The target is the tellurite resistance protein TerB from Cyanobacteriota, or possibly one domain of it: MNLELNSAQAFMALGIAIISADGRCTSEETETLLKLFKTFKLMTCSSEEECEQNWESIFNTTFDKLKKAFPKRQMSFSEAHLDILLPIVERSVPAESHEALFHFAVAIAVSDGLDAREKVILDRLQKDFKIQLTDDYQVLLETANVAVGRVC

The starting design is a 91-residue minibinder: SMLEMVDENMRMYERLMEKFKGDEELARILRKLKKLVEKRRKTAEELTALMEAAEKAGGDADPEYVNYLMQRHMILTFIIQAAGFILARLQ

A model of the two together, with the target as the first chain:
């Protein structure tokens, strides 16, 4: 398997993995991903039209790469999916940007209604990339743990 | 302004505390989050005072310290808003 991503595509790949953990991407989820791509300045655009076109290009290219790398039998979030994807994302994103990548991932998971599958992704990302979190951030992680336990 | 945003954060958490009144686990977490809102307030006040003092002196504030306060403020803002959003979606 040869999955090669640039930095923007690595952010997109992780975003797709988080929002499509149940095998579906709603229009609301992709719109949220677009807003977060703008917020984290993961693409340049001189107009709203150019911004949307660039986002769609990055999204479609990344989605096609993921589809080729992860056959339909790996349709949902799984440990095997992360075992393959996370090392690729780690080397595709400069080390100095790994904390920003984590914040981006948290923002996606929170906006989509944090669930147990998304929490597993965040935990793996923090552990595998050795992201050091302040004590203040631990309060957010505790909040996430309690919330996941209450999702029906 | 930053201080207006802090006031909005505090109002959000006060509404959440009322929503989850009687829930000891959530009350503990909400108290910790309100402490973070106060920490954000102190950071915003310090940053404002630093910038005002430098302006009156006709110079620039220490760029490393300004950057530290800005980063701390941004991280606290993210944590406060993300945790608030998580809790607001609970039944």
């Amino acid at each position: 398997m040869n999955l090669e991503l640039n930095s923007a595509q690595a952010f997109m790949a992780l975003g797709i993995a988080i929002i499509s953990a149940d095998g579906r991407c709603t229009s609301e989820e992709t719109e949220t991903l677009l807003k977060l791509f703008k917020t984290f300045k993961l693409m340049t655009c001189s107009s709203e039209e150019e911004c949307e076109q660039n986002w769609e290009s990055i999204f479609n290219t990344t989605f096609d790469k993921l589809k080729k790398a992860f056959p339909k039998r790996q349709m949902s979030f799984s440990e095997a999916h992360l075992d393959i994807l996370l090392p690729i994302v780690e080397r595709s994103v400069p080390a100095e940007s790994h904390e920003a990548l984590f914040h981006f991932a948290v923002a996606i998971a929170v906006s989509d209604g944090l669930d147990a599958r998304e929490k597993v992704i965040l935990d793996r990302l923090q552990k595998d990339f050795k992201i050091q979190l302040t004590d203040d951030y631990q309060v957010l992680l505790e909040t996430a743990n309690v919330a996941v336990g209450r999702v029906c | 302004s930053m201080l207006e945003m802090v006031d909005e954060n505090m109002r959000m958490y006060e509404r959440l505390m009322e929503k989850f009144k009687g829930d000891e686990e959530l009350a503990r977490i909400l108290r910790k989050l309100k402490k973070l809102v106060e920490k954000r307030r102190k950071t915003a006040e310090e940053l404002t005072a630093l910038m005002e003092a430098a302006e009156k002196a006709g110079g620039d504030a220490d760029p490393e310290y300004v950057n530290y306060l800005m980063q701390r403020h941004m991280i606290l803002t993210f944590i406060i808003q993300a945790a608030g959003f998580i809790l607001a979606r609970l039944q």

The binder lies against a mostly helical surface of TerB. Its helix 2 follows the target from Asp136 to Arg150, meeting both charged and nonpolar side chains, while helix 3 covers a largely hydrophobic patch around the target's Ala107, Val110 and Leu140. All structures and effects described here come from computation, not from experiment. Mutations always refer to the binder, and each variant is built from the best design so far and compared with it.

## Variant 1: Glu25Arg, Phe78Arg, Leu87Ile

Binder Glu25 touches the target's Val146 and forms a salt bridge with its Arg150. Phe78 lies against target His103, Val106, Ala107 and Tyr137, and Leu87 against target Thr143.

This variant is predicted to engage TerB far less tightly than the starting design, and is dropped. It cannot be placed reliably, so its contacts are unknown. Burying a charge at position 78 is a likely cost, as is facing the target's Arg150 with another arginine.

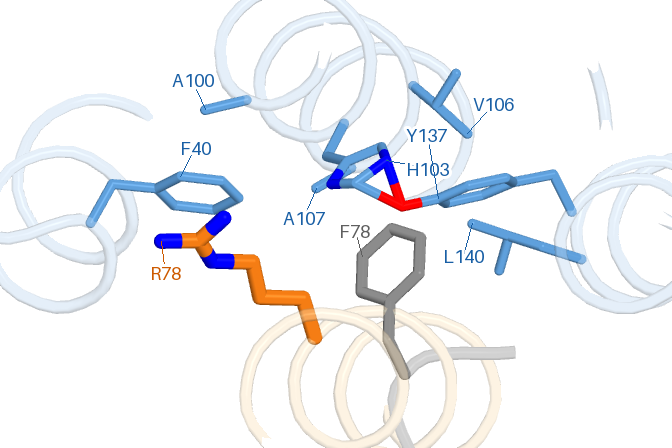
Phe78Arg near target His103, Val106, Ala107 and Tyr137, with the old side chain gray, the new one orange and target residues blue. Only one of the repeated predictions is pictured each time, with dashes for its possible hydrogen bonds; the discussion ignores those that don't recur across predictions.

## Variant 2: Leu26Trp, Lys32Arg, Thr43Glu

Binder Leu26 touches target Arg150, Lys32 pairs with target Glu142, and Thr43 has no lasting contact.

These mutations greatly boost predicted binding, and all three are carried forward. Trp26 reaches target Ala147 as well as Arg150, Arg32 keeps the salt bridge and adds target Val139, and Glu43 makes no steady contact. The binder also shifts, pairing its Arg40 with target Asp136 while its Arg28 leaves target Glu142. The gain may reflect this new seating, and no single mutation can be credited.

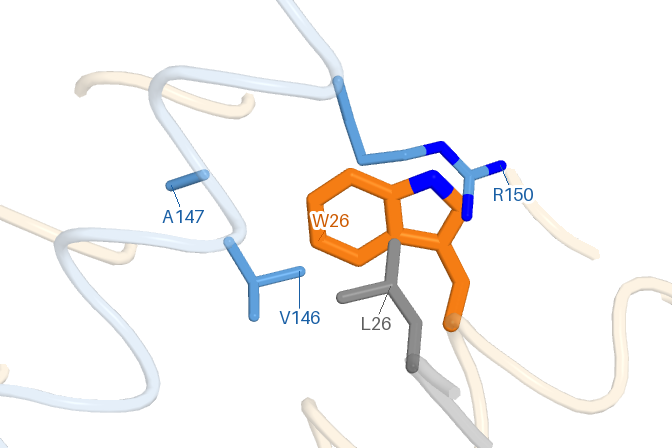
Leu26Trp beside target Val146, Ala147 and Arg150.

## Variant 3: Leu33Phe, Leu36Val, Arg89Glu

Binder Leu33 rests on target Thr143, and binder Leu36 on target Asp136, Val139 and Leu140. Arg89 forms a salt bridge and a backbone hydrogen bond with target Asp112.

The modelled interaction is essentially preserved, and the mutations are not kept. Phe33 adds target Leu140, Val36 keeps the same partners, and Glu89 trades target Asp112 for Val151. That even a charge reversal is tolerated suggests the Asp112 pairing is dispensable, unless the other changes compensate.

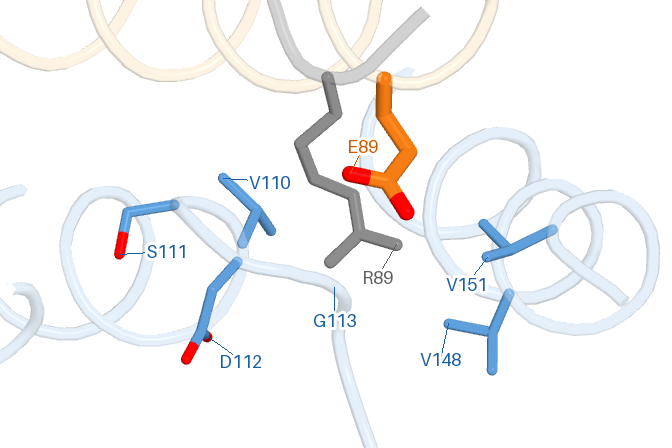
Arg89Glu near target Asp112 and Val151.

## Variant 4: Trp26Leu, Ile29Ala, Gln81Leu

Binder Trp26 touches target Ala147 and Arg150, and Ile29 touches target Thr143 and Val146. Gln81 lies against target Leu36 and hydrogen-bonds to target Thr39.

The binder bearing these mutations is predicted to engage TerB more tightly, and becomes the best design so far. Leu26 now meets target Val146. Ala29 keeps both neighbors and gains a backbone hydrogen bond to target Thr143, perhaps because a small side chain lets the helix approach. Leu81 gives up the hydrogen bond but offers target Leu36 a nonpolar partner. Their shares cannot be separated, though tryptophan at 26 is evidently not required.

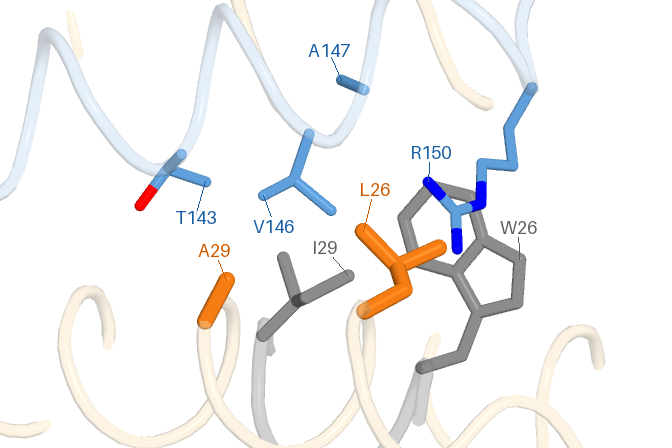
Trp26Leu and Ile29Ala with target Thr143, Val146, Ala147 and Arg150.

## Variant 5: Gln71Leu, Phe85Ala, Arg89Leu

Binder Gln71 hydrogen-bonds to target Ser97. Phe85 spans target Thr32, Leu36, Ala107 and Ser111, and Arg89 here touches target Gly113 and Val151.

Together these mutations hardly alter predicted binding, and are set aside. Leu71 lies against target Glu96 and Ser97, Ala85 retains only target Ser111, and Leu89 merely grazes the surface. The contacts do not explain why losing the aromatic ring costs so little.

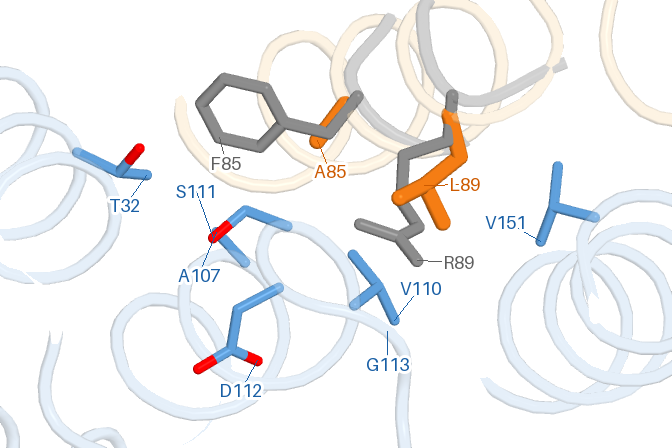
Phe85Ala and Arg89Leu near target Thr32, Ala107, Ser111 and Val151.

## Variant 6: Met70Phe

Binder Met70 rests against target Thr44.

In the Met70Phe variant, the predicted interaction is severely weakened, so methionine stays. No dependable binding arrangement emerges. This mutation alone is responsible, possibly because a rigid ring cannot fit where a flexible chain does.

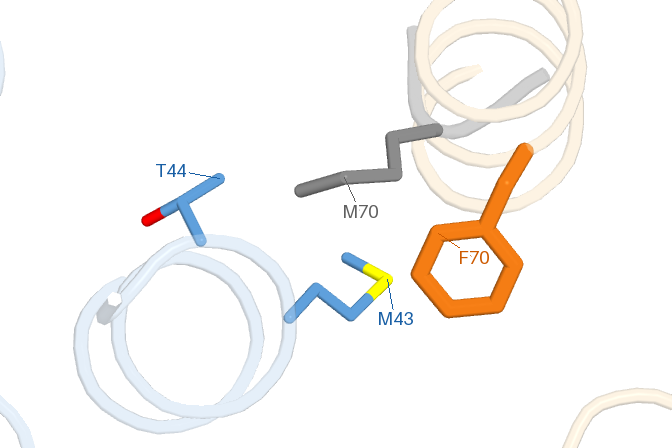
Met70Phe, overlaid on the earlier design's pose, beside target Met43 and Thr44.

## Variant 7: Ala29Gln, Leu36Val, Ile86Val

Binder Ala29 contacts target Thr143 and Val146, and binder Leu36 contacts target Asp136 and Val139. Ile86 sits among target Val110, Leu140, Thr143 and Ala144.

This variant is expected to bind about as tightly as the best design so far, and is not adopted. Val36 keeps its partners, while Val86 loses only target Leu140. Gln29 preserves its contacts and the backbone hydrogen bond, so that bond does not depend on a small side chain.

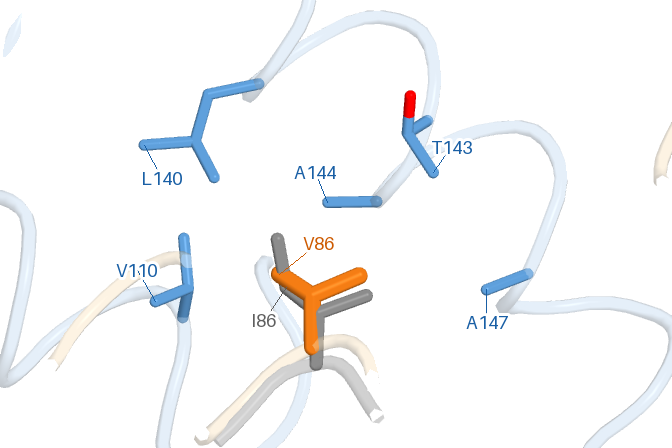
Ile86Val among target Val110, Leu140, Thr143 and Ala144.

## Variant 8: Ile79Lys

Binder Ile79 touches target His103 and Asp136.

Ile79Lys boosts predicted binding and is carried forward. Lys79 keeps only target His103 and forms no salt bridge itself, but binder Lys39 now pairs with target Asp136, and Arg32 touches target Val139. A flexible, positive side chain may suit this acidic neighborhood better than a branched hydrophobic one, with part of the benefit arriving indirectly.

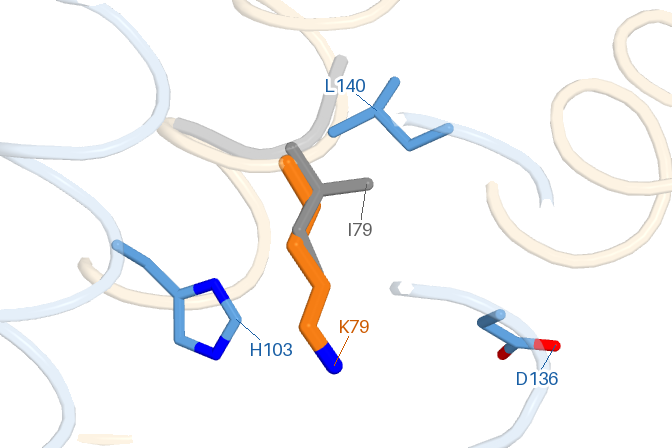
Ile79Lys near target His103, Asp136 and Leu140.

## Variant 9: Ile75Asn, Ala82Arg, Leu90Ala

Binder Ile75 lies against target Glu99, Ala100 and His103. Ala82 faces target Ala107 and Leu140, and Leu90 covers target Ala147 and Arg150.

The computed interaction is greatly weakened, and the variant is discarded. It finds no trustworthy position on TerB. Arginine probably cannot fit the snug nonpolar space at 82, although the other two mutations also remove hydrophobic surface and may share the blame.

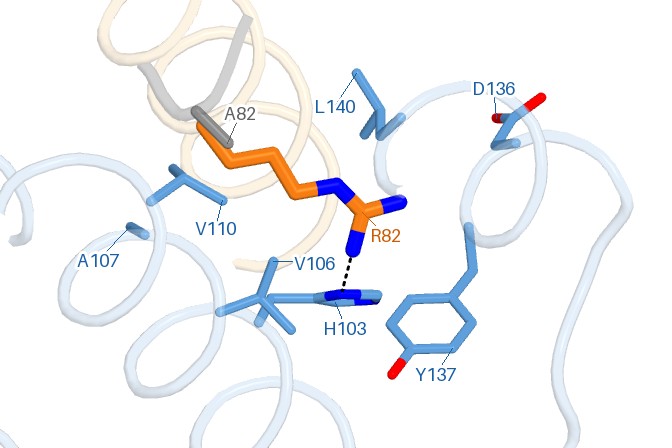
Ala82Arg facing target Ala107, Val110 and Leu140.

## Variant 10: Arg89Lys

Binder Arg89 touches target Asp112 and Val151.

The binder bearing Arg89Lys is predicted to hold TerB about as tightly as the best design so far, so arginine remains. Lys89 keeps target Val151 and forms a salt bridge with target Asp112. At the rim of the site, water probably competes for these charges, leaving little net gain.

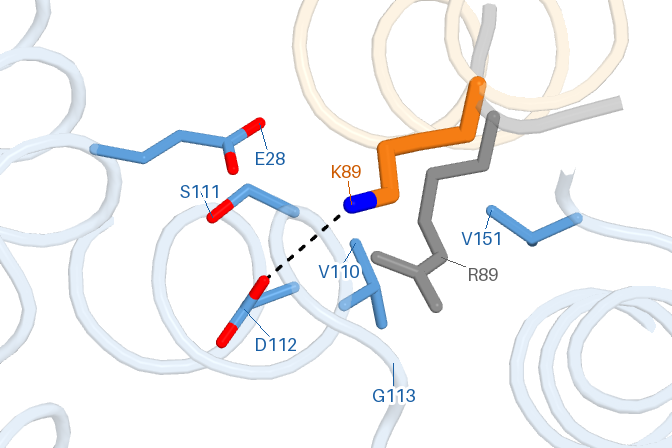
Arg89Lys beside target Asp112 and Val151.

## Variant 11: Leu26Pro, Leu33Arg, Asn67Asp

Binder Leu26 contacts target Val146 and Arg150, Leu33 contacts target Thr143, and Asn67 just brushes target Glu96.

These mutations sharply reduce modelled binding and are rejected. Pro26 only skims target Val146, Arg33 turns to target Val139, and Asp67 makes no lasting contact. Binder Asp23 and Glu25 both lose their salt bridges to target Arg150. Proline may distort the start of helix 2, while arginine puts a charge where leucine and phenylalanine both fit.

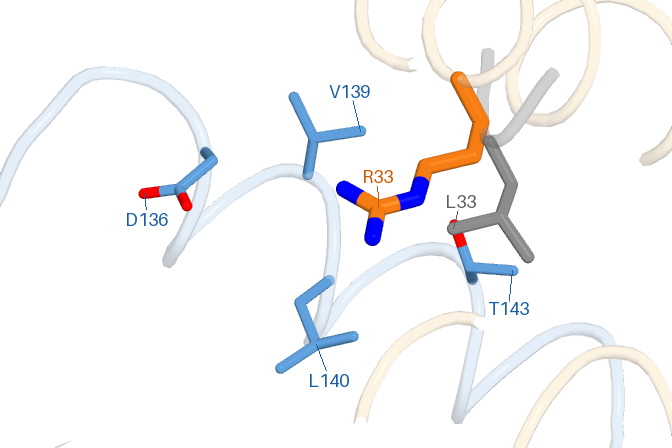
Leu33Arg near target Val139, Leu140 and Thr143.

## Variant 12: Arg72Thr

Binder Arg72 forms a salt bridge with target Glu99.

In the Arg72Thr variant, the predicted interaction is about the same, and the mutation is not retained. Thr72 has no steady target partner, so this salt bridge appears to contribute little.

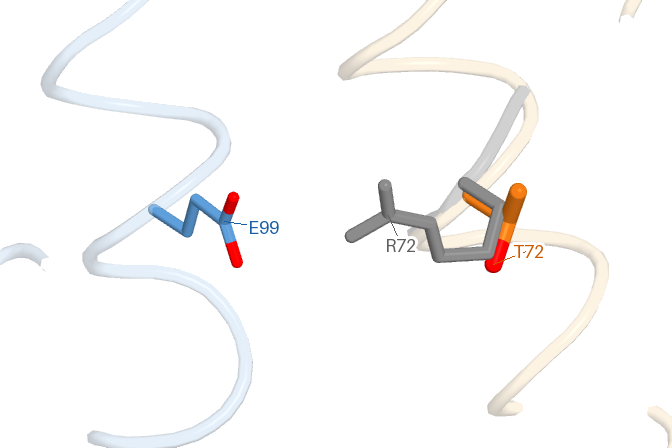
Arg72Thr opposite target Glu99.

## Variant 13: Phe78Met, Ala82Pro, Arg89Gln

Binder Phe78 sits against target Phe40, His103 and Phe104. Ala82 faces target Ala107 and Leu140, and Arg89 touches target Asp112 and Val151.

This variant is expected to engage TerB much less tightly, and is dropped. Met78 keeps the same neighbors, Pro82 adds target Val106 and Val110, and Gln89 hydrogen-bonds to the backbone of target Val110 and Ser111. Despite these contacts, proline may strain helix 3, and methionine cannot reproduce aromatic packing. Farther along the helix, binder Gln71 loses target Glu96 and Ser97.

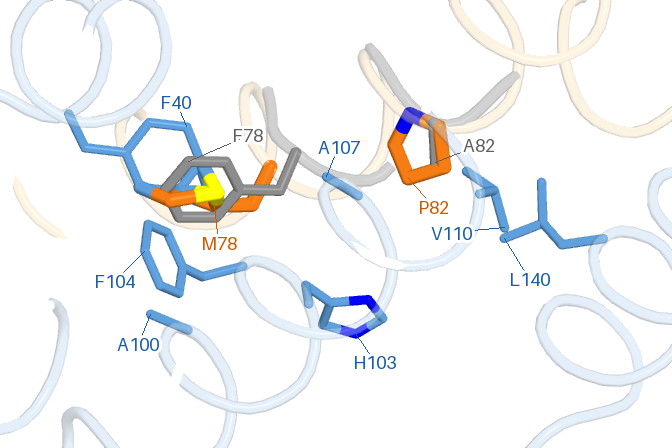
Phe78Met and Ala82Pro with target Phe40, His103, Phe104, Ala107 and Leu140.

## Variant 14: Lys79Tyr, Arg89Phe, Leu90Val

Binder Lys79 touches target His103, Arg89 touches target Asp112 and Val151, and Leu90 covers target Ala147 and Arg150.

The three mutations strongly reduce predicted binding and are not kept. Tyr79 adds target Asp136 and Leu140 and a hydrogen bond to target Thr134. Phe89 moves to target Gly113 and Val148, and Val90 loses target Arg150. Giving up the favorable lysine and shortening residue 90 are plausible costs that the new contacts fail to offset.

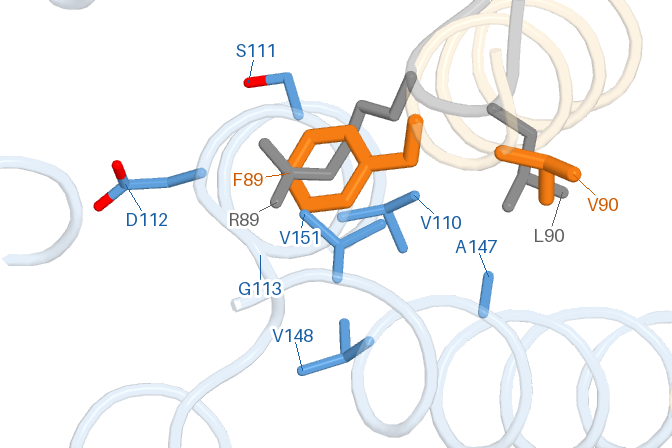
Arg89Phe and Leu90Val near target Gly113, Ala147 and Val148.

## Variant 15: Glu25His, Met70Leu, Ala83Val

Binder Glu25 touches target Val146 and pairs with target Arg150. Met70 here lightly contacts target Met43 and Thr44, and Ala83 grazes target Leu140.

The modelled interaction is roughly preserved, and the mutations are left behind. His25 has no lasting contact, Leu70 rests on target Thr44, and Val83 still only grazes target Leu140. The salt bridge from position 25 seems expendable, and position 70 accepts an aliphatic replacement.

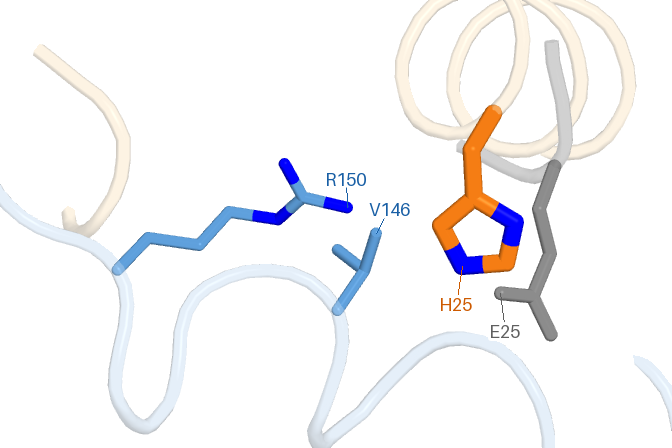
Glu25His near target Val146 and Arg150.

## The resulting design

The overall best is variant 8, which carries Ile29Ala, Lys32Arg, Thr43Glu, Ile79Lys and Gln81Leu. Its interface is modelled with confidence, and it is predicted to bind far better than the starting design.

Its sequence is: SMLEMVDENMRMYERLMEKFKGDEELARALRRLKKLVEKRRKEAEELTALMEAAEKAGGDADPEYVNYLMQRHMILTFKILAAGFILARLQ

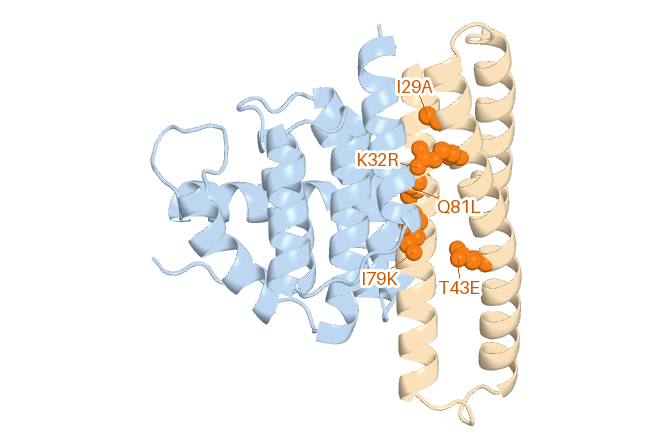
The final complex, with the target pale blue, the binder pale orange and side chains that differ from the start as orange spheres.

## What TerB asks of a binder

The predictions favor a nonpolar face on binder helix 3: Ile75 and an aromatic Phe78 around target His103, a small Ala82 against target Ala107 and Leu140, isoleucine or valine at 86, and Leu90 reaching target Arg150. Every variant altering 75, 78, 82 or 90 fares much worse, although always with other mutations present.

On helix 2, they favor hydrophobic residues at binder positions 26, 33 and 36, with Arg32, Lys39 and Arg40 meeting the target's Glu142 and Asp136. Lysine at 79 is the one individually isolated gain, while Ala29, Arg32, Glu43 and Leu81 arrive in successful groups. Salt bridges from binder positions 25, 72 and 89 appear optional.

The predictions argue against phenylalanine at binder position 70 and, less conclusively, against proline in the contact helices or arginine at the nonpolar positions 33, 78 and 82. Throughout, they favor side chains that suit their surroundings over those that simply touch more of the target.